The target is a DUF4314 domain-containing protein from Bacillota, possibly a single domain of it: MNGFPSQKEVKKIKEQYPKGTRIELISMNDPYSSIEPGTKGTVENIDDIGTLHMKWDNGRTLGVVPGEDSFKVISKPPEESMKQEQSMGGMSM

The starting binder is a nanobody (VHH): QVQLQESGGGLVQAGGSLRLSCAASGRTSSLNEMGWFRQAPGKEREFVAAIKLSDGSTYDADSVKGRFAISRDNAKNTVYLQMNSLKPEDTAVYYCAAVTIHQPNLLYGENIYWGQGTQVTVSS

This is the structural model for those sequences.
């Protein structure tokens, strides 16, 4: 469907912005948005249409849409480097 | 920016049917979900039905289940509320509502676009 990302695109978004990613908003393409440019927040999850659900430092939760909104990544989460499982590192024993 | 325009309201006898329409205009590609709320005199606005634009799935309030059906056109910028087996208790102003892809859904969205409302009156 036009206007929604494919599942392949959503998968790439989830890989690019894992939970814990810190971002700074540059602009939001939502006429009701009151989130100030320059506001920083943390990605909580990515939904099935690719929207980044946020925990902004000001307490708001309005999401961010890659390709529609403008933002920059400040940092990636600690230990995010693709720890697919919790403590299963002994699986290859 | 999104504008919502309802149509199809009116006076109908109990047991009758009515179809409401809501046309969205403006930046409709940013919409995630559209639906309907209603408000009877002296009561709070209440949820009626919604349709998720990404996959066409729907959900509705228990008070209308089995009687009302929400649907959409192929372009996903017009939604319809088919109202069957109408009761006097269904009398209300019906409001079209929408949320953008920045919001989870109509029930928990913080920035809801509203139409101006259309009156439905069900006489006994």
């Amino acid at each position: 469907m036009n206007g929604f990302p494919s599942q392949k695109e959503v998968k790439k978004i989830k890989e690019q912005y894992p939970k814990g990613t810190r971002i700074e908003l540059i602009s939001m393409n939502d006429p009701y948005s009151s989130i100030e440019p320059g506001t920083k927040g943390t990605v909580e999850n990515i939904d099935d249409i690719g929207t980044l659900h946020m925990k902004w430092d000001n307490g708001r939760t309005l999401g961010v849409v890659p390709g529609e909104d403008s933002f920059k990544v400040i940092s990636k989460p600690p230990e995010e480097s693709m720890k697919q499982e919790q403590s299963m590192g002994g699986m290859s024993m | 920016q999104v504008q919502l325009q309802e149509s199809g309201g009116g006076l109908v006898q109990a047991g009758g049917s009515l179809r409401l329409s809501c046309a969205a205009s403006g930046r409709t590609s940013s919409l995630n979900e559209m639906g309907w709320f209603r408000q009877a005199p002296g009561k709070e606005r209440e949820f009626v039905a919604a349709i998720k634009l990404s996959d066409g799935s729907t959900y509705d309030a228990d008070s209308v289940k089995g009687r009302f059906a929400i649907s959409r056109d192929n372009a996903k910028n017009t939604v319809y509320l088919q109202m069957n087996s109408l009761k006097p208790e269904d009398t209300a102003v019906y409001y079209c509502a929408a949320v953008t892809i920045h919001q989870p859904n109509l029930l928990y969205g913080e920035n809801i676009y509203w139409g101006q409302g259309t009156q439905v009156t069900v006489s006994s």

The site on the target is mostly loops. It offers nonpolar side chains (F4, M28, P31, Y32, I49, L62, V65), acidic ones (D30, D48, E68, D69), the basic R60, and the strand residues T51 and H53. Numbering runs sequentially along each chain, with no antibody scheme applied. Every structure and every change in binding here is computed, not measured.

Each round makes one or more replacements in the incumbent, the best design so far. The starting nanobody is the first incumbent. It has no reliably modelled position on the target, so its residues cannot be assigned contacts.

Round 1 makes E110T in the binder's CDR3, exchanging an acid for a small neutral side chain. The predicted affinity of the variant, set against the incumbent, comes out behind. Its placement is uncertain too, so no contact explains the loss, and E110 stays.

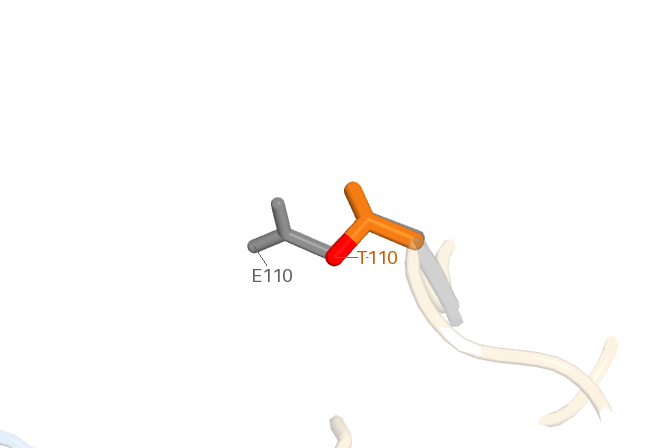
E110T in superposed models, with the old side chain gray and the new one orange; target residues, blue in these close-ups, are too distant to be drawn. Only one of the repeated predictions is pictured each time, with dashes for its possible hydrogen bonds; only those that persist from model to model count as bonds in the text.

Round 2 makes N32L+H102T, in CDR1 and CDR3. When the pair is introduced, predicted binding is weakened. The variant finds no dependable docking position, and neither replacement can be blamed individually.

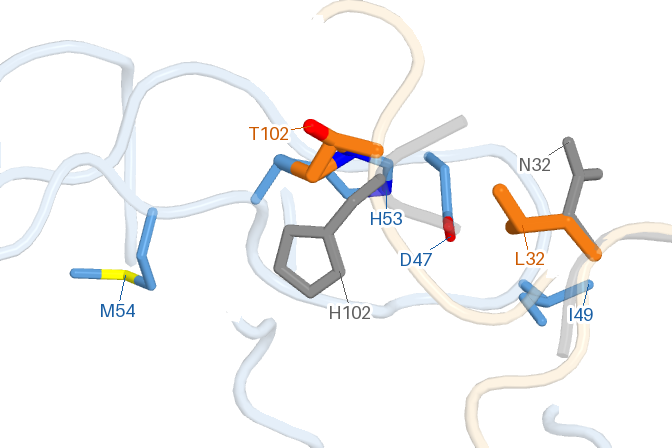
N32L+H102T in superposed models, with target D47, I49, H53 and M54.

Round 3 places large aromatic rings in CDR2 and CDR3 with S54W+I112Y. The modelled grip on the target neither tightens nor loosens. The complex remains ill defined, and the pair is set aside.

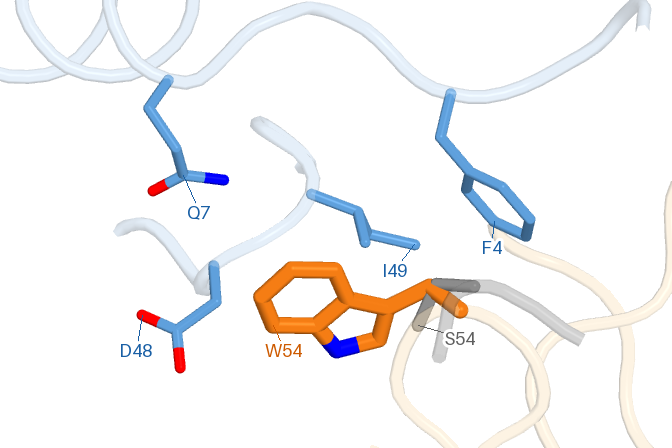
S54W, with target F4, Q7, D48 and I49.

Round 4 makes Y113F, removing a hydroxyl from a CDR3 ring. Predicted engagement with the target likely remains steady. With the placement still unresolved, we can infer only that the hydroxyl matters little in this background. The incumbent stands.

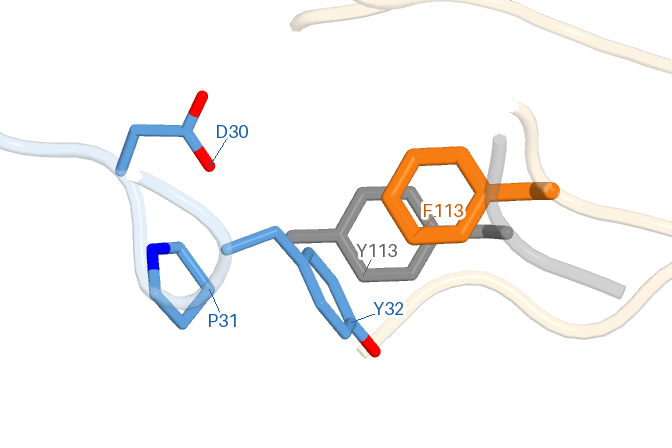
Y113F, with target D30, P31 and Y32.

Round 5 makes I101A+H102F, shrinking one CDR3 side chain and making its neighbor more hydrophobic. The variant's computed affinity falls behind the incumbent's. There is no trustworthy interface from which to read a cause, and both are dropped.

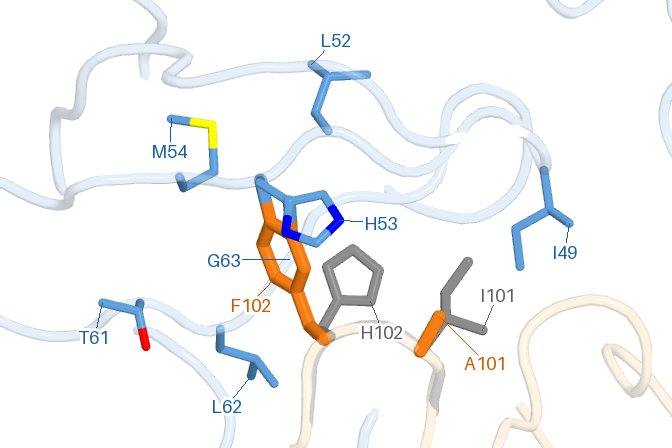
I101A+H102F in superposed models, with target I49, H53, L62 and G63 among the residues drawn.

Round 6 makes R27L+H102I, putting aliphatic side chains into CDR1 and CDR3. With these introduced, binding is predicted to weaken, and the docking stays uncertain. Threonine, phenylalanine and isoleucine at binder position 102 have now each appeared in a losing variant, though always alongside another replacement.

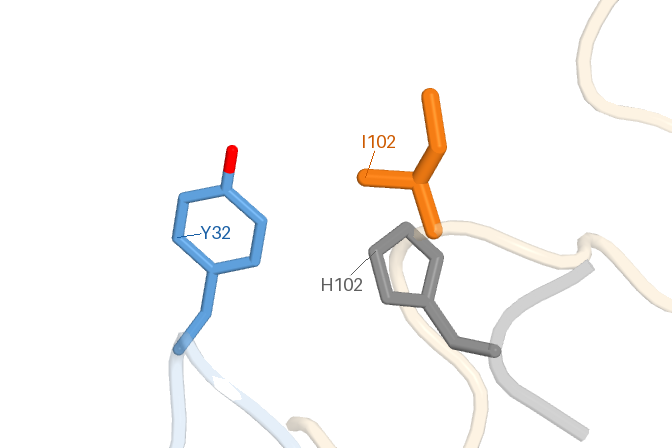
H102I in superposed models, with target Y32.

Round 7 returns to the CDR3 glutamate with E110Y. The predicted grip loosens, again without a settled position on the target. Since both a small and a large neutral substitute fare worse, the negative charge may be what matters, and E110 is retained.

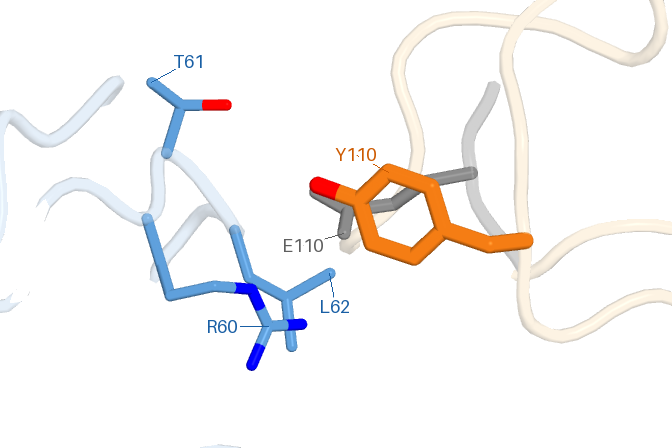
E110Y, with target R60, T61 and L62.

Round 8 makes T100K, adding a long, positively charged side chain to CDR3. Modelled engagement likely fades, for reasons the unresolved complex cannot show. The target has several acidic residues, but simply adding a positive charge does not appear to be enough. T100 stays.

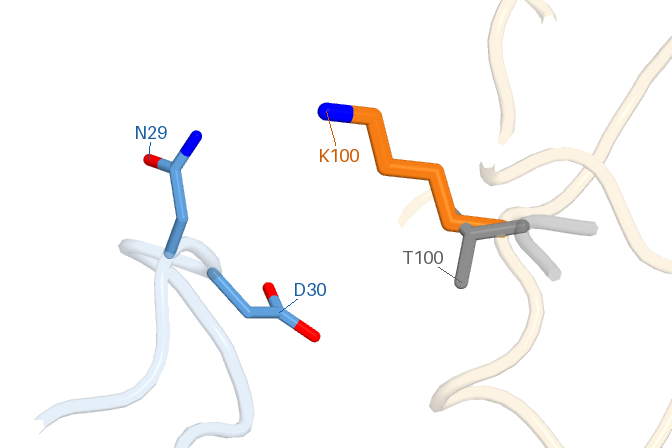
T100K, with target N29 and D30.

Round 9 shortens a hydrophobic CDR2 side chain with L53V. The predicted affinity comes out even with the incumbent's. The variant is no more clearly placed than its parent and is not kept.

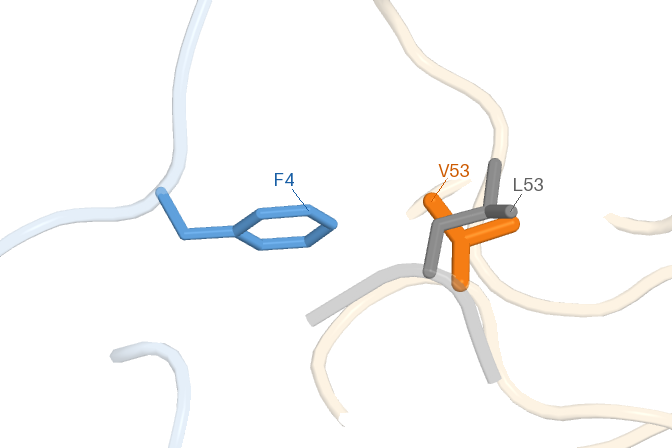
L53V, with target F4.

Round 10 makes S54N, a somewhat larger polar residue in CDR2. On its introduction, computed binding is left essentially unchanged. This variant does yield readable contacts, with the binder's N54 lying against target F4 and I49. An amide probably gains little from such nonpolar partners, and the incumbent is unchanged.

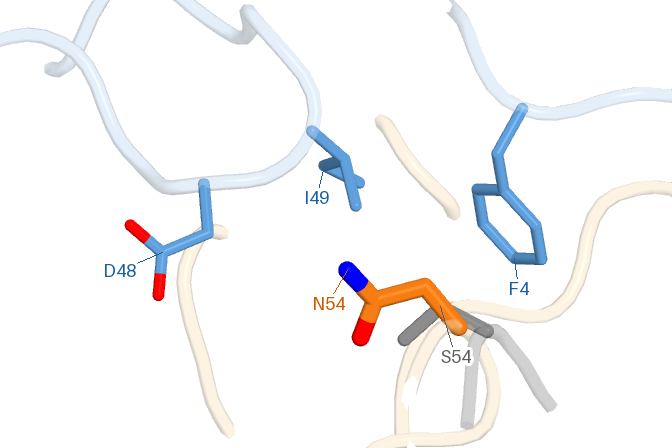
S54N, with target F4, D48 and I49.

Round 11 makes two polar exchanges in CDR3, T100N+Q103H. The predicted grip is neither tighter nor looser. No reliable contacts emerge, and the starting sequence remains the incumbent.

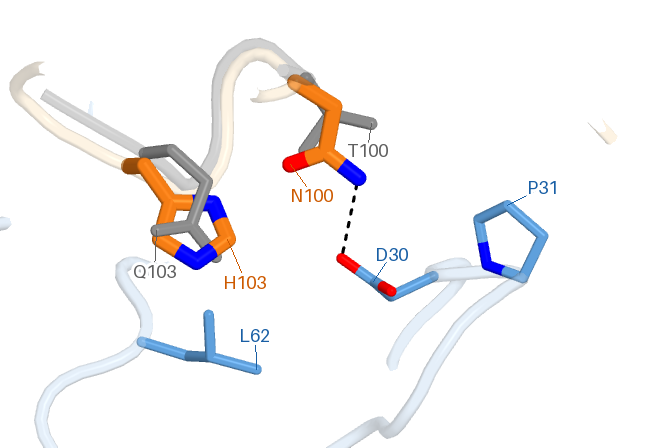
T100N+Q103H, with target D30, P31 and L62.

Round 12 makes H102R, replacing a CDR3 histidine that has no assignable partners with a longer, positively charged residue. Predicted engagement likely intensifies, and the variant becomes the incumbent. The complex is now well defined. The binder's R102 forms salt bridges with target D30, E68 and D69, rests against M28, L62 and G63, and makes a backbone-to-backbone hydrogen bond with G63.

Arginine seems to suit this spot because its aliphatic stem can lie along nonpolar groups while its guanidinium tip meets a cluster of carboxylates. None of the earlier residues at this position offers both that reach and a dependable charge. This replacement is made alone, so the gain can be credited to it.

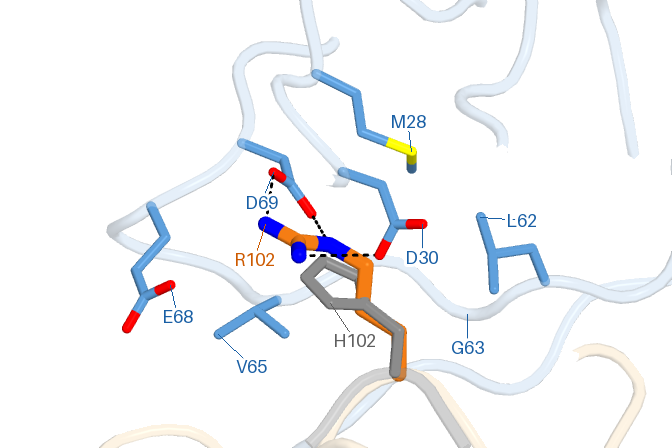
H102R, with target M28, D30, L62, G63, V65, E68 and D69.

Round 13 makes R102Q+E110T. In the incumbent, R102 holds the acidic cluster, while the binder's E110 forms a salt bridge with target R60 and hydrogen bonds to T61 and the backbone of T61 and L62. The variant's predicted affinity comes out far behind. It no longer has a dependable position on the target. Losing both charges probably strips away complementary pairings, although their shares cannot be separated. Both original residues stay, and the contacts of E110 offer a plausible reading of rounds 1 and 7.

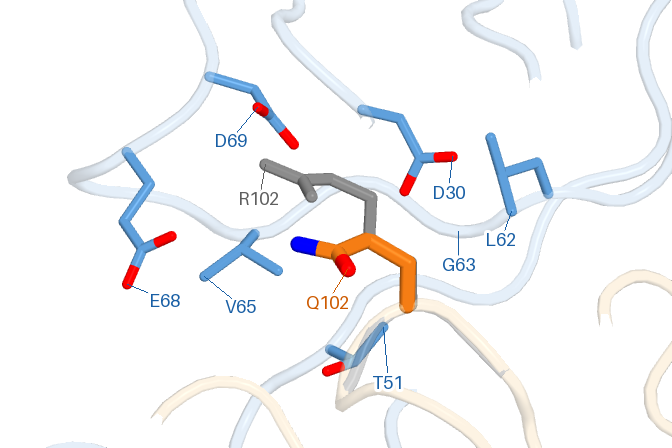
R102Q in superposed models, with target D30, L62, G63, E68 and D69 among the residues drawn.

Round 14 makes I101P. The binder's I101 sits against target I49 and V65, and its backbone hydrogen bonds to T51. When proline is introduced, predicted binding is essentially unchanged. P101 keeps the I49 contact and the bond to T51 but loses V65, which suggests that touching V65 from here is dispensable. The incumbent keeps isoleucine.

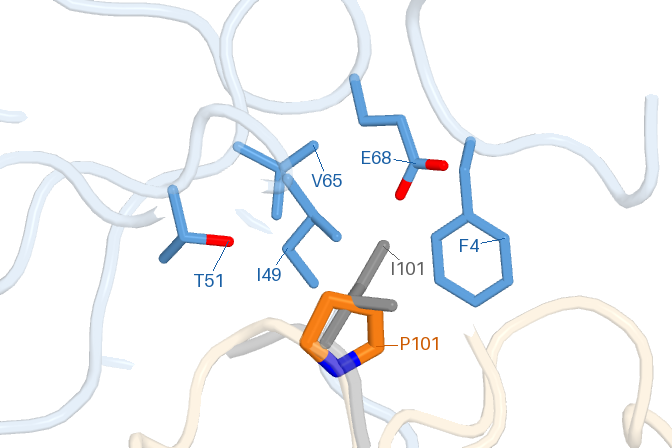
I101P, with target F4, I49, T51, V65 and E68.

Round 15 makes L53F+N111D. In CDR2, L53 only grazes target F4, and in CDR3, N111 leans on target Y32. The modelled grip neither tightens nor loosens. F53 merely brushes target N2 and F4, and the binder's R102 picks up a contact with V65. D111 stays against Y32 and gains a salt bridge with target R60, but it also lies near the like charge of target D30. Attraction and repulsion may cancel, and the pair is not adopted.

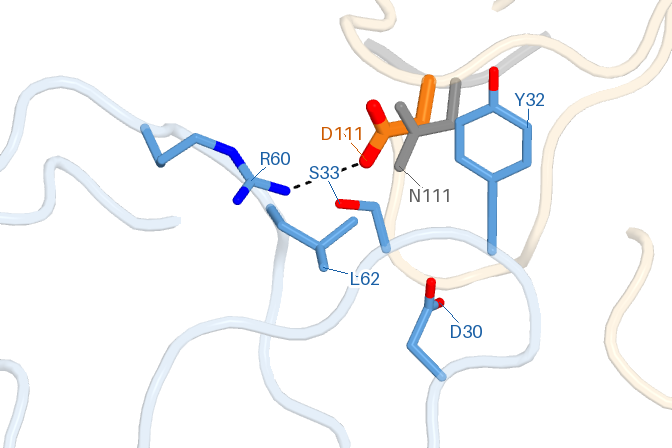
N111D, with target D30, Y32, S33, R60 and L62.

Round 16 makes D55H+R102S. The binder's D55, in CDR2, has no persistent partner, whereas R102 bridges to target D30, E68 and D69. Predicted engagement likely fades, and by a wide margin. The variant cannot be placed reliably. Serine has neither the length nor the charge to serve the acidic cluster, so losing arginine is the likelier cause, though D55H is not tested alone. The incumbent stands.

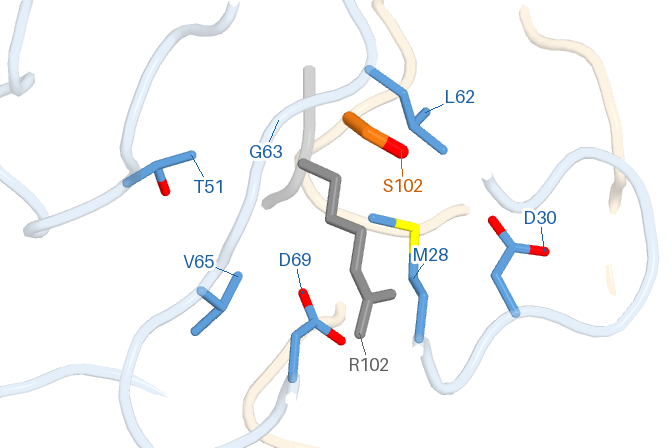
R102S, with target M28, D30, T51, L62, G63, V65 and D69.

Round 17 makes N32D+S54G. The binder's N32 makes glancing contact with target I49, and S54 rests on target F4. The computed affinity comes out far behind the incumbent's, and the defined binding position is lost. Aspartate may be unwelcome beside the nonpolar I49 and its acidic neighbor D48, while glycine gives up a side chain and may make CDR2 more flexible. Either could contribute, and neither is kept.

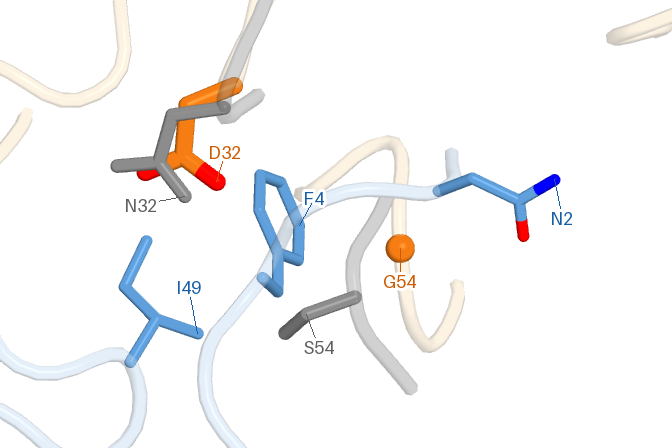
N32D+S54G, with target N2, F4 and I49.

Round 18 makes S54F+Y113L. The small S54 touches target F4, and the binder's Y113 lies against target Y32. When the pair is introduced, predicted binding improves, and this variant becomes the incumbent. F54 spreads across target F4, D48 and I49, while L113 preserves the contact with Y32. Nearby, the backbone of the binder's framework V2 gains a hydrogen bond to target Y32, and N111 loses touch with that ring.

Phenylalanine plausibly covers the nonpolar patch better than serine does, but the credit belongs to the pair. Recall that tryptophan at position 54, together with I112Y, brought no predicted gain in round 3. An aromatic ring here may help only once R102 holds the binder in place, or tryptophan may simply fit less well.

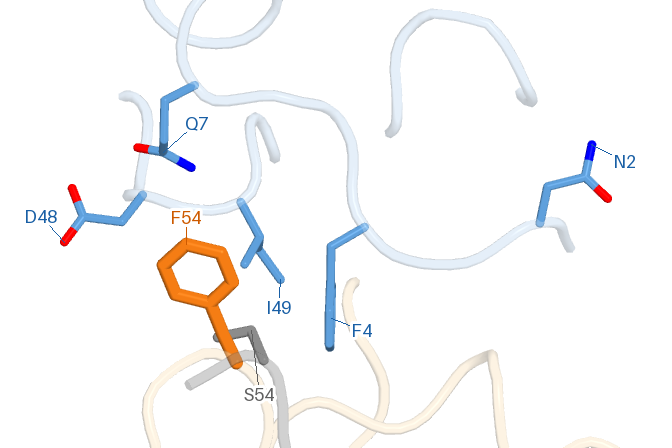
S54F, with target N2, F4, Q7, D48 and I49.

Round 19 makes G109A, adding a methyl group to a CDR3 glycine that has no lasting contact with the target. The predicted grip tightens, and the replacement is carried forward. A109 has no lasting contact either, so the interface does not explain the gain. One possibility is that alanine restricts the loop and steadies the adjacent E110.

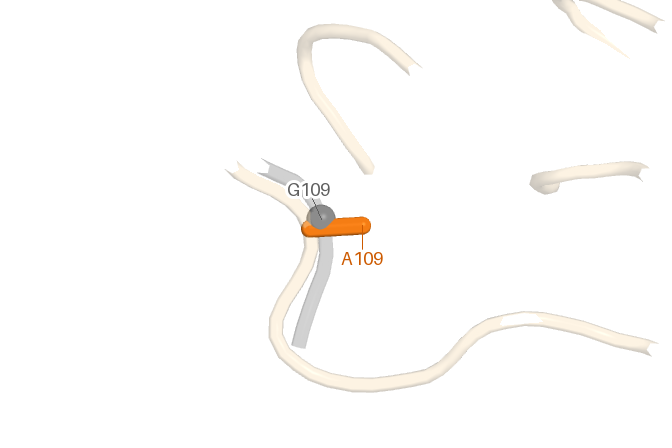
G109A, with no target residue near enough to be drawn.

The best design overall is H102R+S54F+G109A+Y113L, predicted to bind far better than the start and with a well-defined modelled interface: QVQLQESGGGLVQAGGSLRLSCAASGRTSSLNEMGWFRQAPGKEREFVAAIKLFDGSTYDADSVKGRFAISRDNAKNTVYLQMNSLKPEDTAVYYCAAVTIRQPNLLYAENILWGQGTQVTVSS

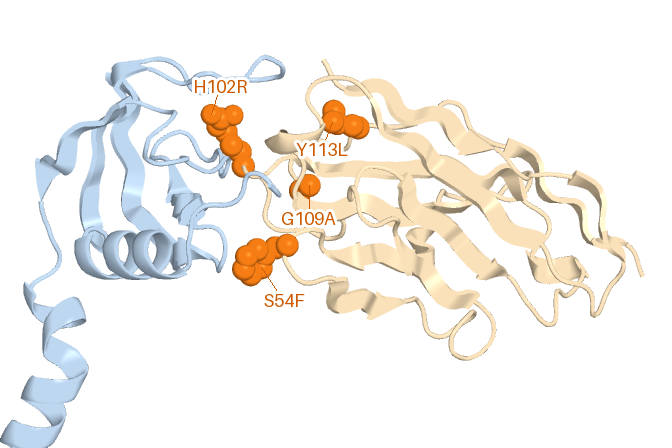
The whole final complex, with the target pale blue, the binder pale orange and the side chains that differ from the start as orange spheres.

The predictions favor, above all, charge complementarity from CDR3. Binder position 102 wants arginine, long enough to pass target M28, L62 and V65 and reach D30, E68 and D69. Position 110 wants glutamate, paired with target R60 and hydrogen bonded along T61 and L62.

Around these, the predictions favor nonpolar coverage. Phenylalanine at binder position 54 covers target F4 and I49, in combination with leucine at 113 against target Y32. Position 101 takes isoleucine or proline against target I49, with its backbone bonded to T51, and alanine is preferred to glycine at 109. The binder's N32 on target I49, T100 on Y32 and P104 on H53 fill out the interface, along with the framework residues Q1, V2 and K76.

The predictions argue against neutral residues at binder positions 102 and 110, against lysine at 100 in the starting background, and against combining aspartate at 32 with glycine at 54. They also suggest that a new salt bridge may bring nothing if it puts an acid next to the target's own D30.